Biochemist: What surface does this nanobody cover on its target, a thioredoxin domain-containing protein from Pseudonocardiaceae? Here are the sequences.

Target: MVPVRVTTKGFAAFGTSADILFIEFDDSRSPVTAAFFRAARRHPEVVFGTVDITAEPELGRAFGISTVPTLMIVRERIVLYTCPVVPTEPLLEELIAKVRTVDMEAARRRLASRPAVAGKGVA

Starting nanobody: DVQLQASGGGSVQAGGSLRLSCVASQNLDGLIPVGWYRQVPGSQRERVALIILSSTQYAGSVEGRFTISRDNAKNSIYLQMNNLKPEDSAVYYCRAQLIDGYWGQGTQVTVSS

Structural biologist: It covers a strand and the adjoining loop and helix. The target's Y81, C83 and V85 meet the binder's CDR loops, while its helix residues L91, E94, L95 and K98 face mainly CDR2. Numbering is sequential along each chain, with no antibody scheme. All structures and binding outcomes here come from computation, not measurement.

Biochemist: Each step alters the parent, the best design so far. What does S55H in CDR2 do?

Structural biologist: Predicted binding is essentially unchanged. Serine rests against the target's L91; histidine also reaches P90 and E94, hydrogen bonding with both. Those extra contacts bring no clear gain, so the parent stays.

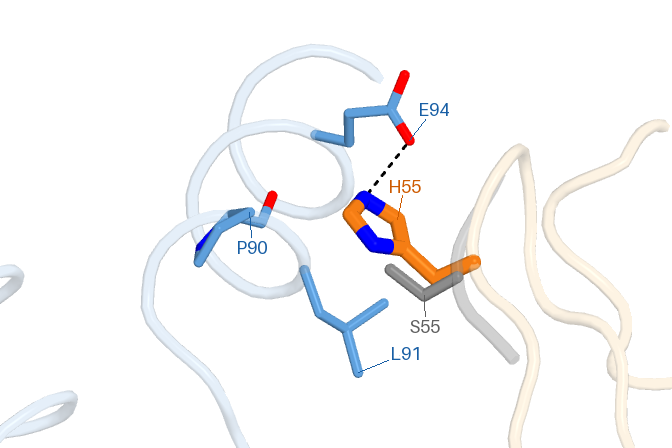
S55H beside the target's P90, L91 and E94, with the old side chain gray, the new one orange and target residues blue. Only one of the repeated predictions is pictured each time, with dashes for its possible hydrogen bonds; the discussion ignores those that don't recur across predictions.

Biochemist: And Q57W, further along CDR2?

Structural biologist: It ranks far lower. Glutamine lies against the target's V85 and V86 and hydrogen bonds to the V86 backbone. Tryptophan may be too bulky there, but the variant has no reliable placement to inspect.

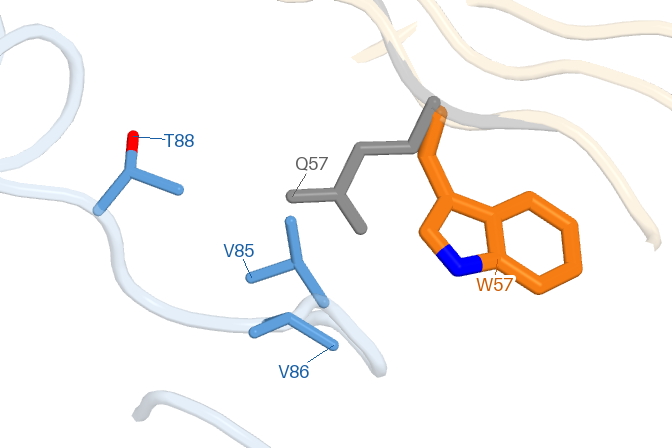
Q57W laid onto the earlier design's pose, with the target's V85, V86 and T88.

Biochemist: What about Q97S in CDR3?

Structural biologist: It ranks about level with the parent and is not kept. Glutamine packs against the target's C83, whereas serine only grazes T82, so that packing seems to contribute little.

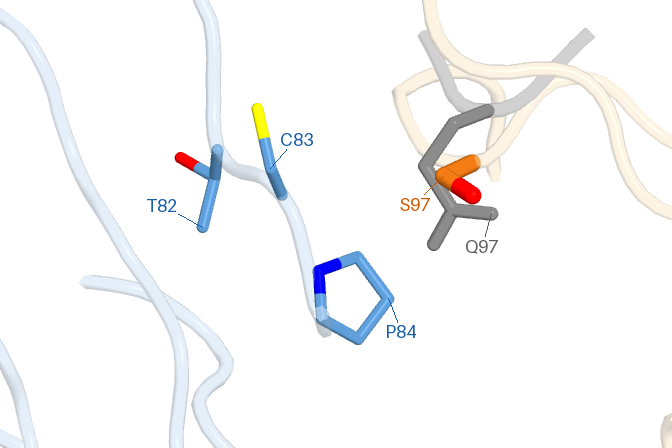
Q97S with the target's T82, C83 and P84.

Biochemist: How does P33S in CDR1 fare?

Structural biologist: Predicted binding is greatly improved, and this becomes the parent. Proline sits against the target's Y81 and C83; serine stays against Y81 and hydrogen bonds to it. The binder repositions, bringing its I32 onto Y81 and its I52 onto Y81 and L95, while its L31 leaves the target's K98. The new bond and a less constrained loop may both help.

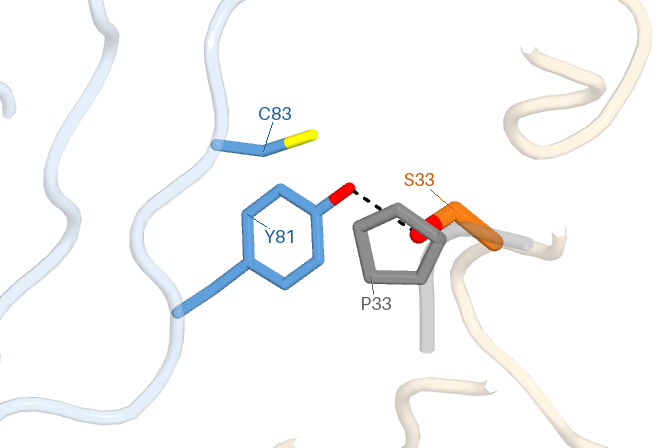
P33S with the target's Y81 and C83.

Biochemist: What happens with D100Y in CDR3?

Structural biologist: The design ranks lower. Aspartate forms salt bridges with the target's R110 and R114. Tyrosine spreads over those arginines, L111, A118 and G119, and the pose moves. Broader packing apparently cannot replace the charge pairing.

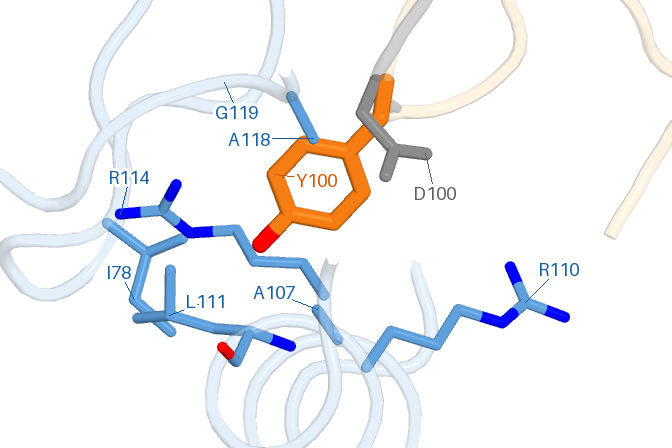
D100Y with target residues including R110, L111, R114, A118 and G119.

Biochemist: And I32R in CDR1?

Structural biologist: Predicted binding is sharply reduced. Isoleucine nestles against the target's Y81 and K98, but arginine scarcely reaches Y81. The binder shifts, and its S33, I52 and I99 lose packing too. The site probably prefers a nonpolar group, especially with a positive lysine nearby.

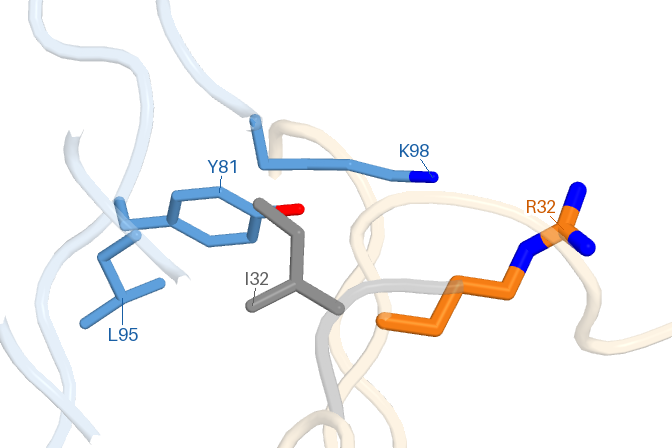
I32R with the target's Y81, L95 and K98.

Biochemist: Back at binder position 33, what does S33K give?

Structural biologist: A much lower ranking. Serine fits against the target's Y81 and hydrogen bonds to it, while the lysine variant cannot be placed with confidence. A long, charged chain may not fit, though that is an inference.

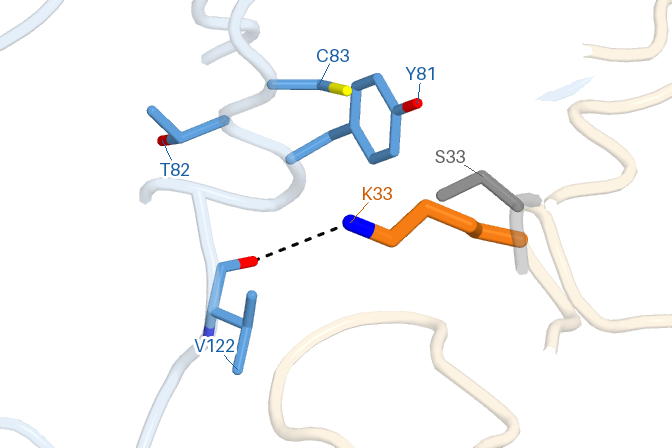
S33K with target residues including Y81, T82 and C83.

Biochemist: And S33G?

Structural biologist: That ranks lower than the parent. Glycine gives up both the hydrogen bond and the packing with the target's Y81, holds no lasting contact, and the pose shifts. This suggests serine offers more than small size or freedom from proline.

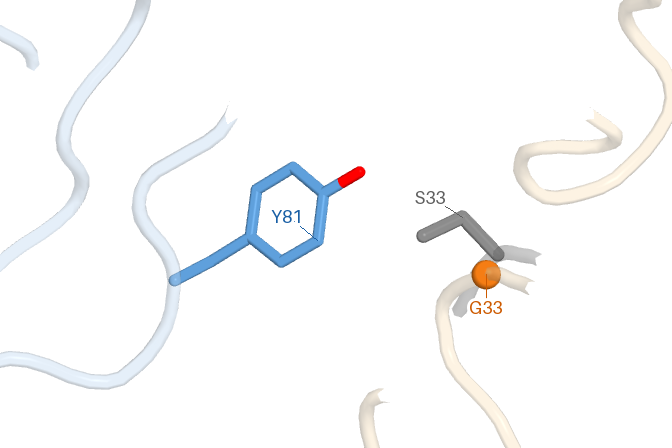
S33G with the target's Y81.

Biochemist: What does S55H do in the parent carrying S33?

Structural biologist: This time predicted binding is improved, and the substitution is kept. Serine here only brushes the target's L91 and E94; histidine packs against P90 and L91 and hydrogen bonds to E94. As the pose adjusts, the binder's I99 pairs backbone to backbone with the target's L80, its Q57 meets V85, and its Y102 meets R110. The substitution was neutral earlier, so its value seems to depend on the arrangement that came with P33S.

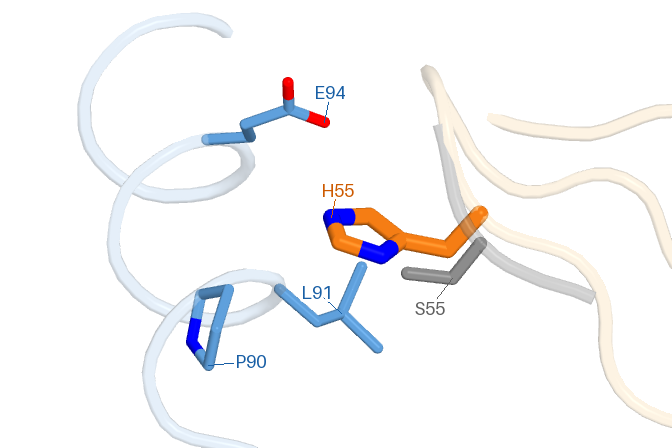
S55H with the target's P90, L91 and E94.

Biochemist: How about L98F in CDR3?

Structural biologist: Predicted binding is about unchanged, so leucine stays. It lightly contacts the target's L80 and R110, whereas phenylalanine rests on V102. Meanwhile the binder's Y102 stops packing against R110, and the gain and loss may cancel.

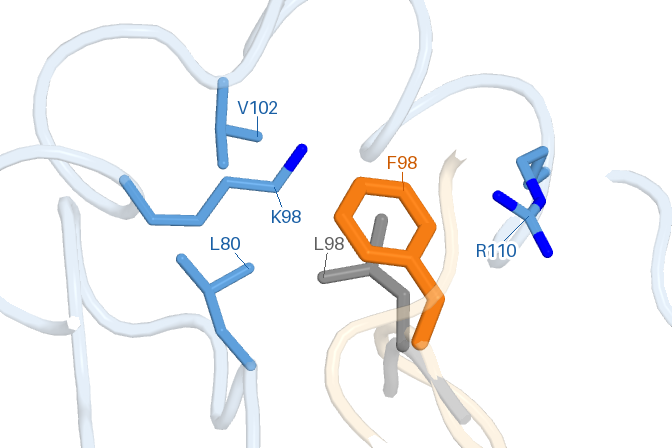
L98F with the target's L80, K98, V102 and R110.

Biochemist: And G101P in the same loop?

Structural biologist: It ranks lower. Glycine's backbone hydrogen bonds to the target's R110, and proline makes no persistent contact. Its rigid ring may prevent the backbone shape that bond needs.

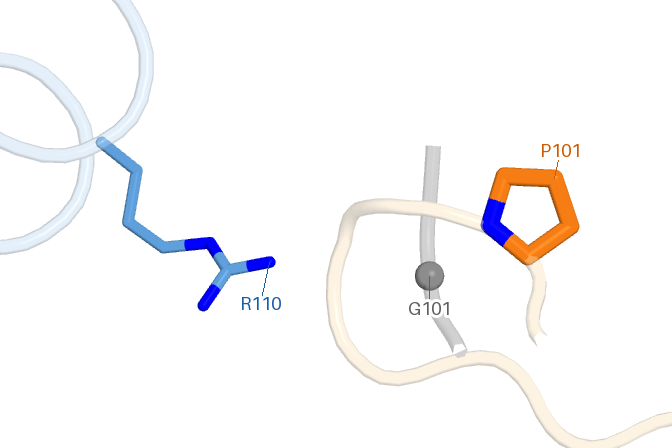
G101P with the target's R110.

Biochemist: What comes of D100E and Y102R together?

Structural biologist: The pair reduces predicted binding. Glutamate touches the target's R114 but lacks aspartate's salt bridges. Tyrosine's packing and hydrogen bond with the target's R110 give way to an arginine near R114, where repulsion is likely. Despite new contacts elsewhere, the binder's I99 also loses its backbone pairing. Neither substitution can be blamed alone.

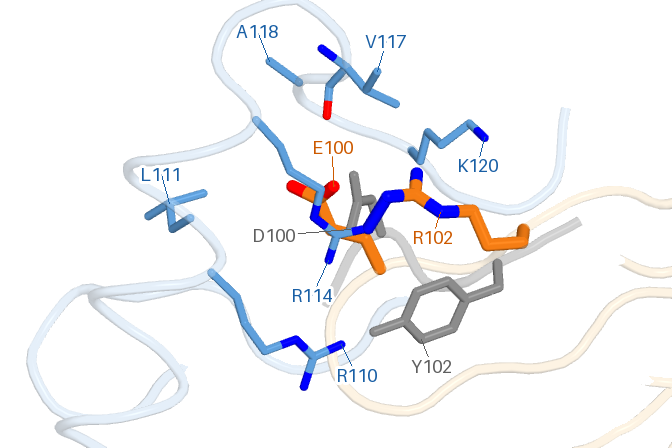
D100E and Y102R with target residues including R110, L111 and R114.

Biochemist: What about S33Y in CDR1?

Structural biologist: It falls far lower in the ranking. Tyrosine lies on the target's P84, abandoning serine's contacts with Y81. The binder moves, and its S54 loses a backbone hydrogen bond to the target's E94. Taken with proline, lysine and glycine, this suggests the position suits a small hydrogen-bonding side chain.

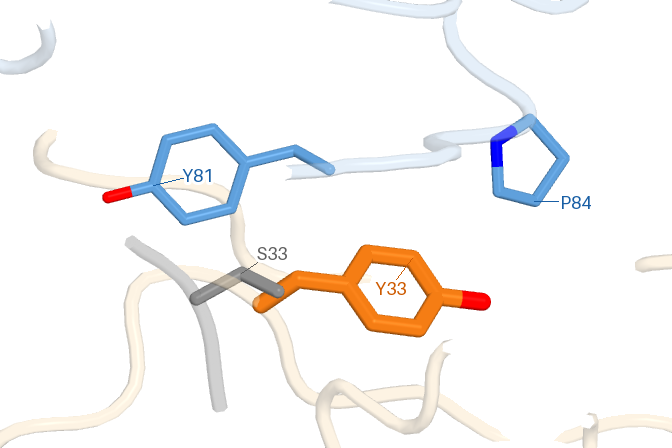
S33Y with the target's Y81 and P84.

Biochemist: And D29N in CDR1 combined with L53I in CDR2?

Structural biologist: Together they rank higher and become the parent. Asparagine keeps aspartate's backbone hydrogen bond to the target's K98, and isoleucine, like leucine, packs against E94, L95 and K98. Elsewhere, the binder's L98 and I99 settle onto the target's L80 and I78, while its L50 and I52 lose some packing. The substituted residues' own contacts don't explain the gain, and neither can be credited separately.

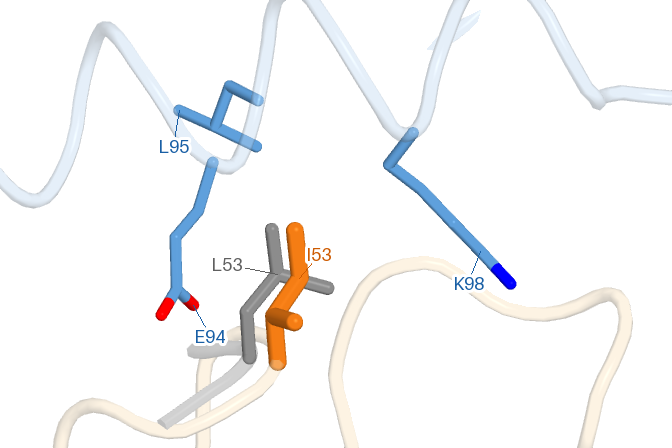
L53I with the target's E94, L95 and K98.

Biochemist: What does Q57N do in CDR2?

Structural biologist: Predicted binding is reduced. Glutamine now only skims the target's V85, and the shorter asparagine skims P84 and V85. The binder's L98 even gains a backbone hydrogen bond to the target's R110, so the contacts leave this drop unexplained.

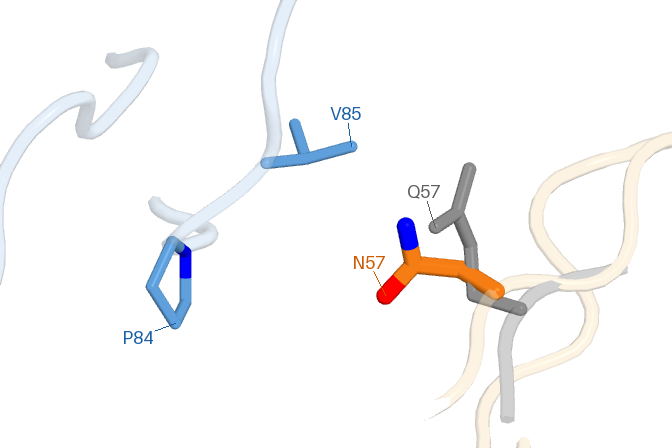
Q57N with the target's P84 and V85.

Biochemist: How does I32T in CDR1 turn out?

Structural biologist: It ranks much lower. Both residues pack against the target's Y81, but contacts rearrange elsewhere. Some form, while the binder's N29 and S54 lose backbone hydrogen bonds to the target's K98 and E94, and its L98 leaves L80. As with arginine, losing isoleucine's nonpolar bulk may unsettle the surrounding interface.

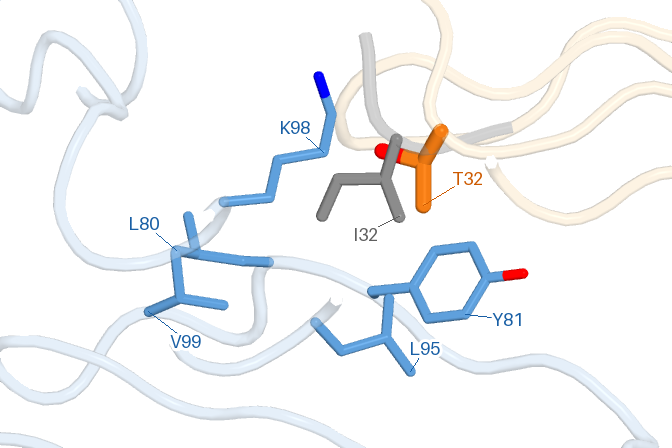
I32T with target residues including Y81, L95 and K98.

Biochemist: And G101D in CDR3?

Structural biologist: There is a large reduction in predicted binding. Aspartate loses glycine's backbone bond to the target's R110 and merely grazes A123. The binder's L98 and I99 lose packing with the target's L80, V102 and I78, despite gains outside CDR3. With proline also ranking lower, the loop probably depends on glycine's backbone freedom, even where nearby arginines might seem to invite an acid.

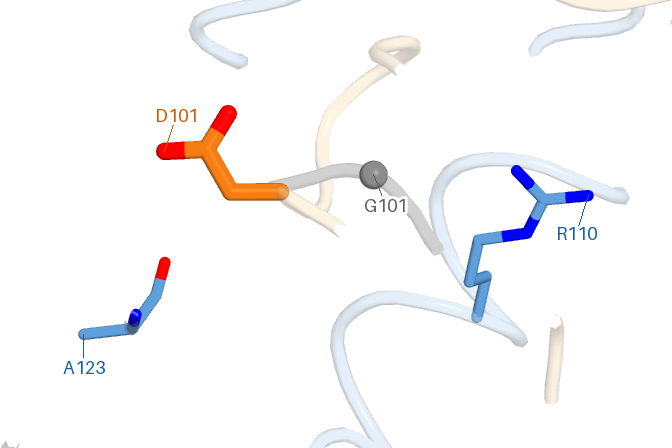
G101D with the target's R110 and A123.

Biochemist: What about L98P in that loop?

Structural biologist: The variant ranks far lower. Leucine contacts the target's L80 and V102; proline retains only L80. The binder's I99 loses its backbone pairing with L80, and hydrogen bonds from its S33 and S54 go too. Since phenylalanine was tolerated in an earlier parent, proline's backbone constraint is the likely cause.

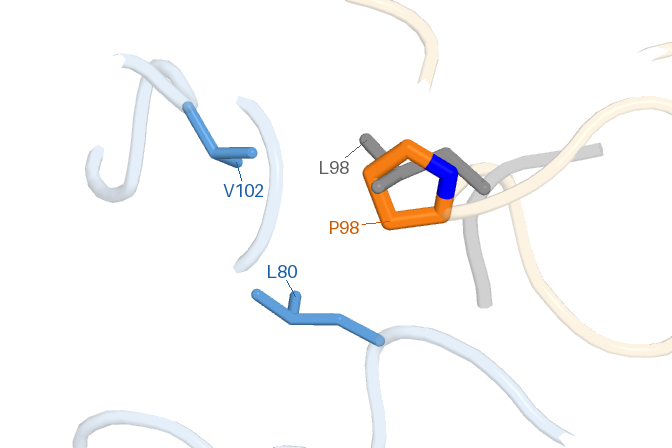
L98P with the target's L80 and V102.

Biochemist: Which design is best overall?

Structural biologist: The one carrying D29N, P33S, L53I and S55H. It ranks far higher than the start, and its interface is confidently predicted.

Final nanobody: DVQLQASGGGSVQAGGSLRLSCVASQNLNGLISVGWYRQVPGSQRERVALIIISHTQYAGSVEGRFTISRDNAKNSIYLQMNNLKPEDSAVYYCRAQLIDGYWGQGTQVTVSS

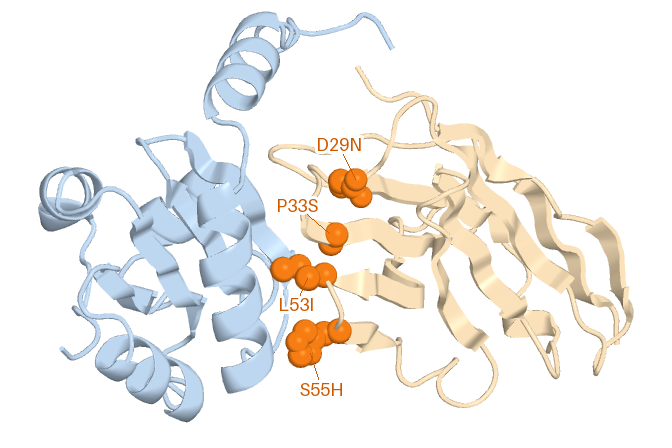
The whole final complex, with the target pale blue, the binder pale orange and side chains differing from the start as orange spheres.

Biochemist: So what does this target want from a binder?

Structural biologist: At the target's Y81, the predictions favor nonpolar isoleucine at binder position 32 beside a small hydrogen-bonding serine at 33. Along the target's P90 to K98 helix, they favor aliphatic side chains at binder positions 52 and 53, S54 bonding to E94, and histidine at 55 once S33 is present. Glutamine is preferred at binder position 57, for reasons that remain unclear.

In CDR3, they favor hydrophobic residues at 98 and 99 covering the target's I78, L80 and V102, with the backbone of 99 paired to L80. The target's R110 and R114 are best met by the binder's D100, G101 and Y102, which offer a negative charge, a flexible backbone and an aromatic ring that can hydrogen bond.

The predictions argue against polar or charged residues at binder position 32, bulk or glycine at 33, tryptophan or asparagine at 57, proline at 98, replacing G101, and probably positive charge near the target's arginines. Additional contacts alone are not enough, particularly when they cost a salt bridge or a backbone hydrogen bond.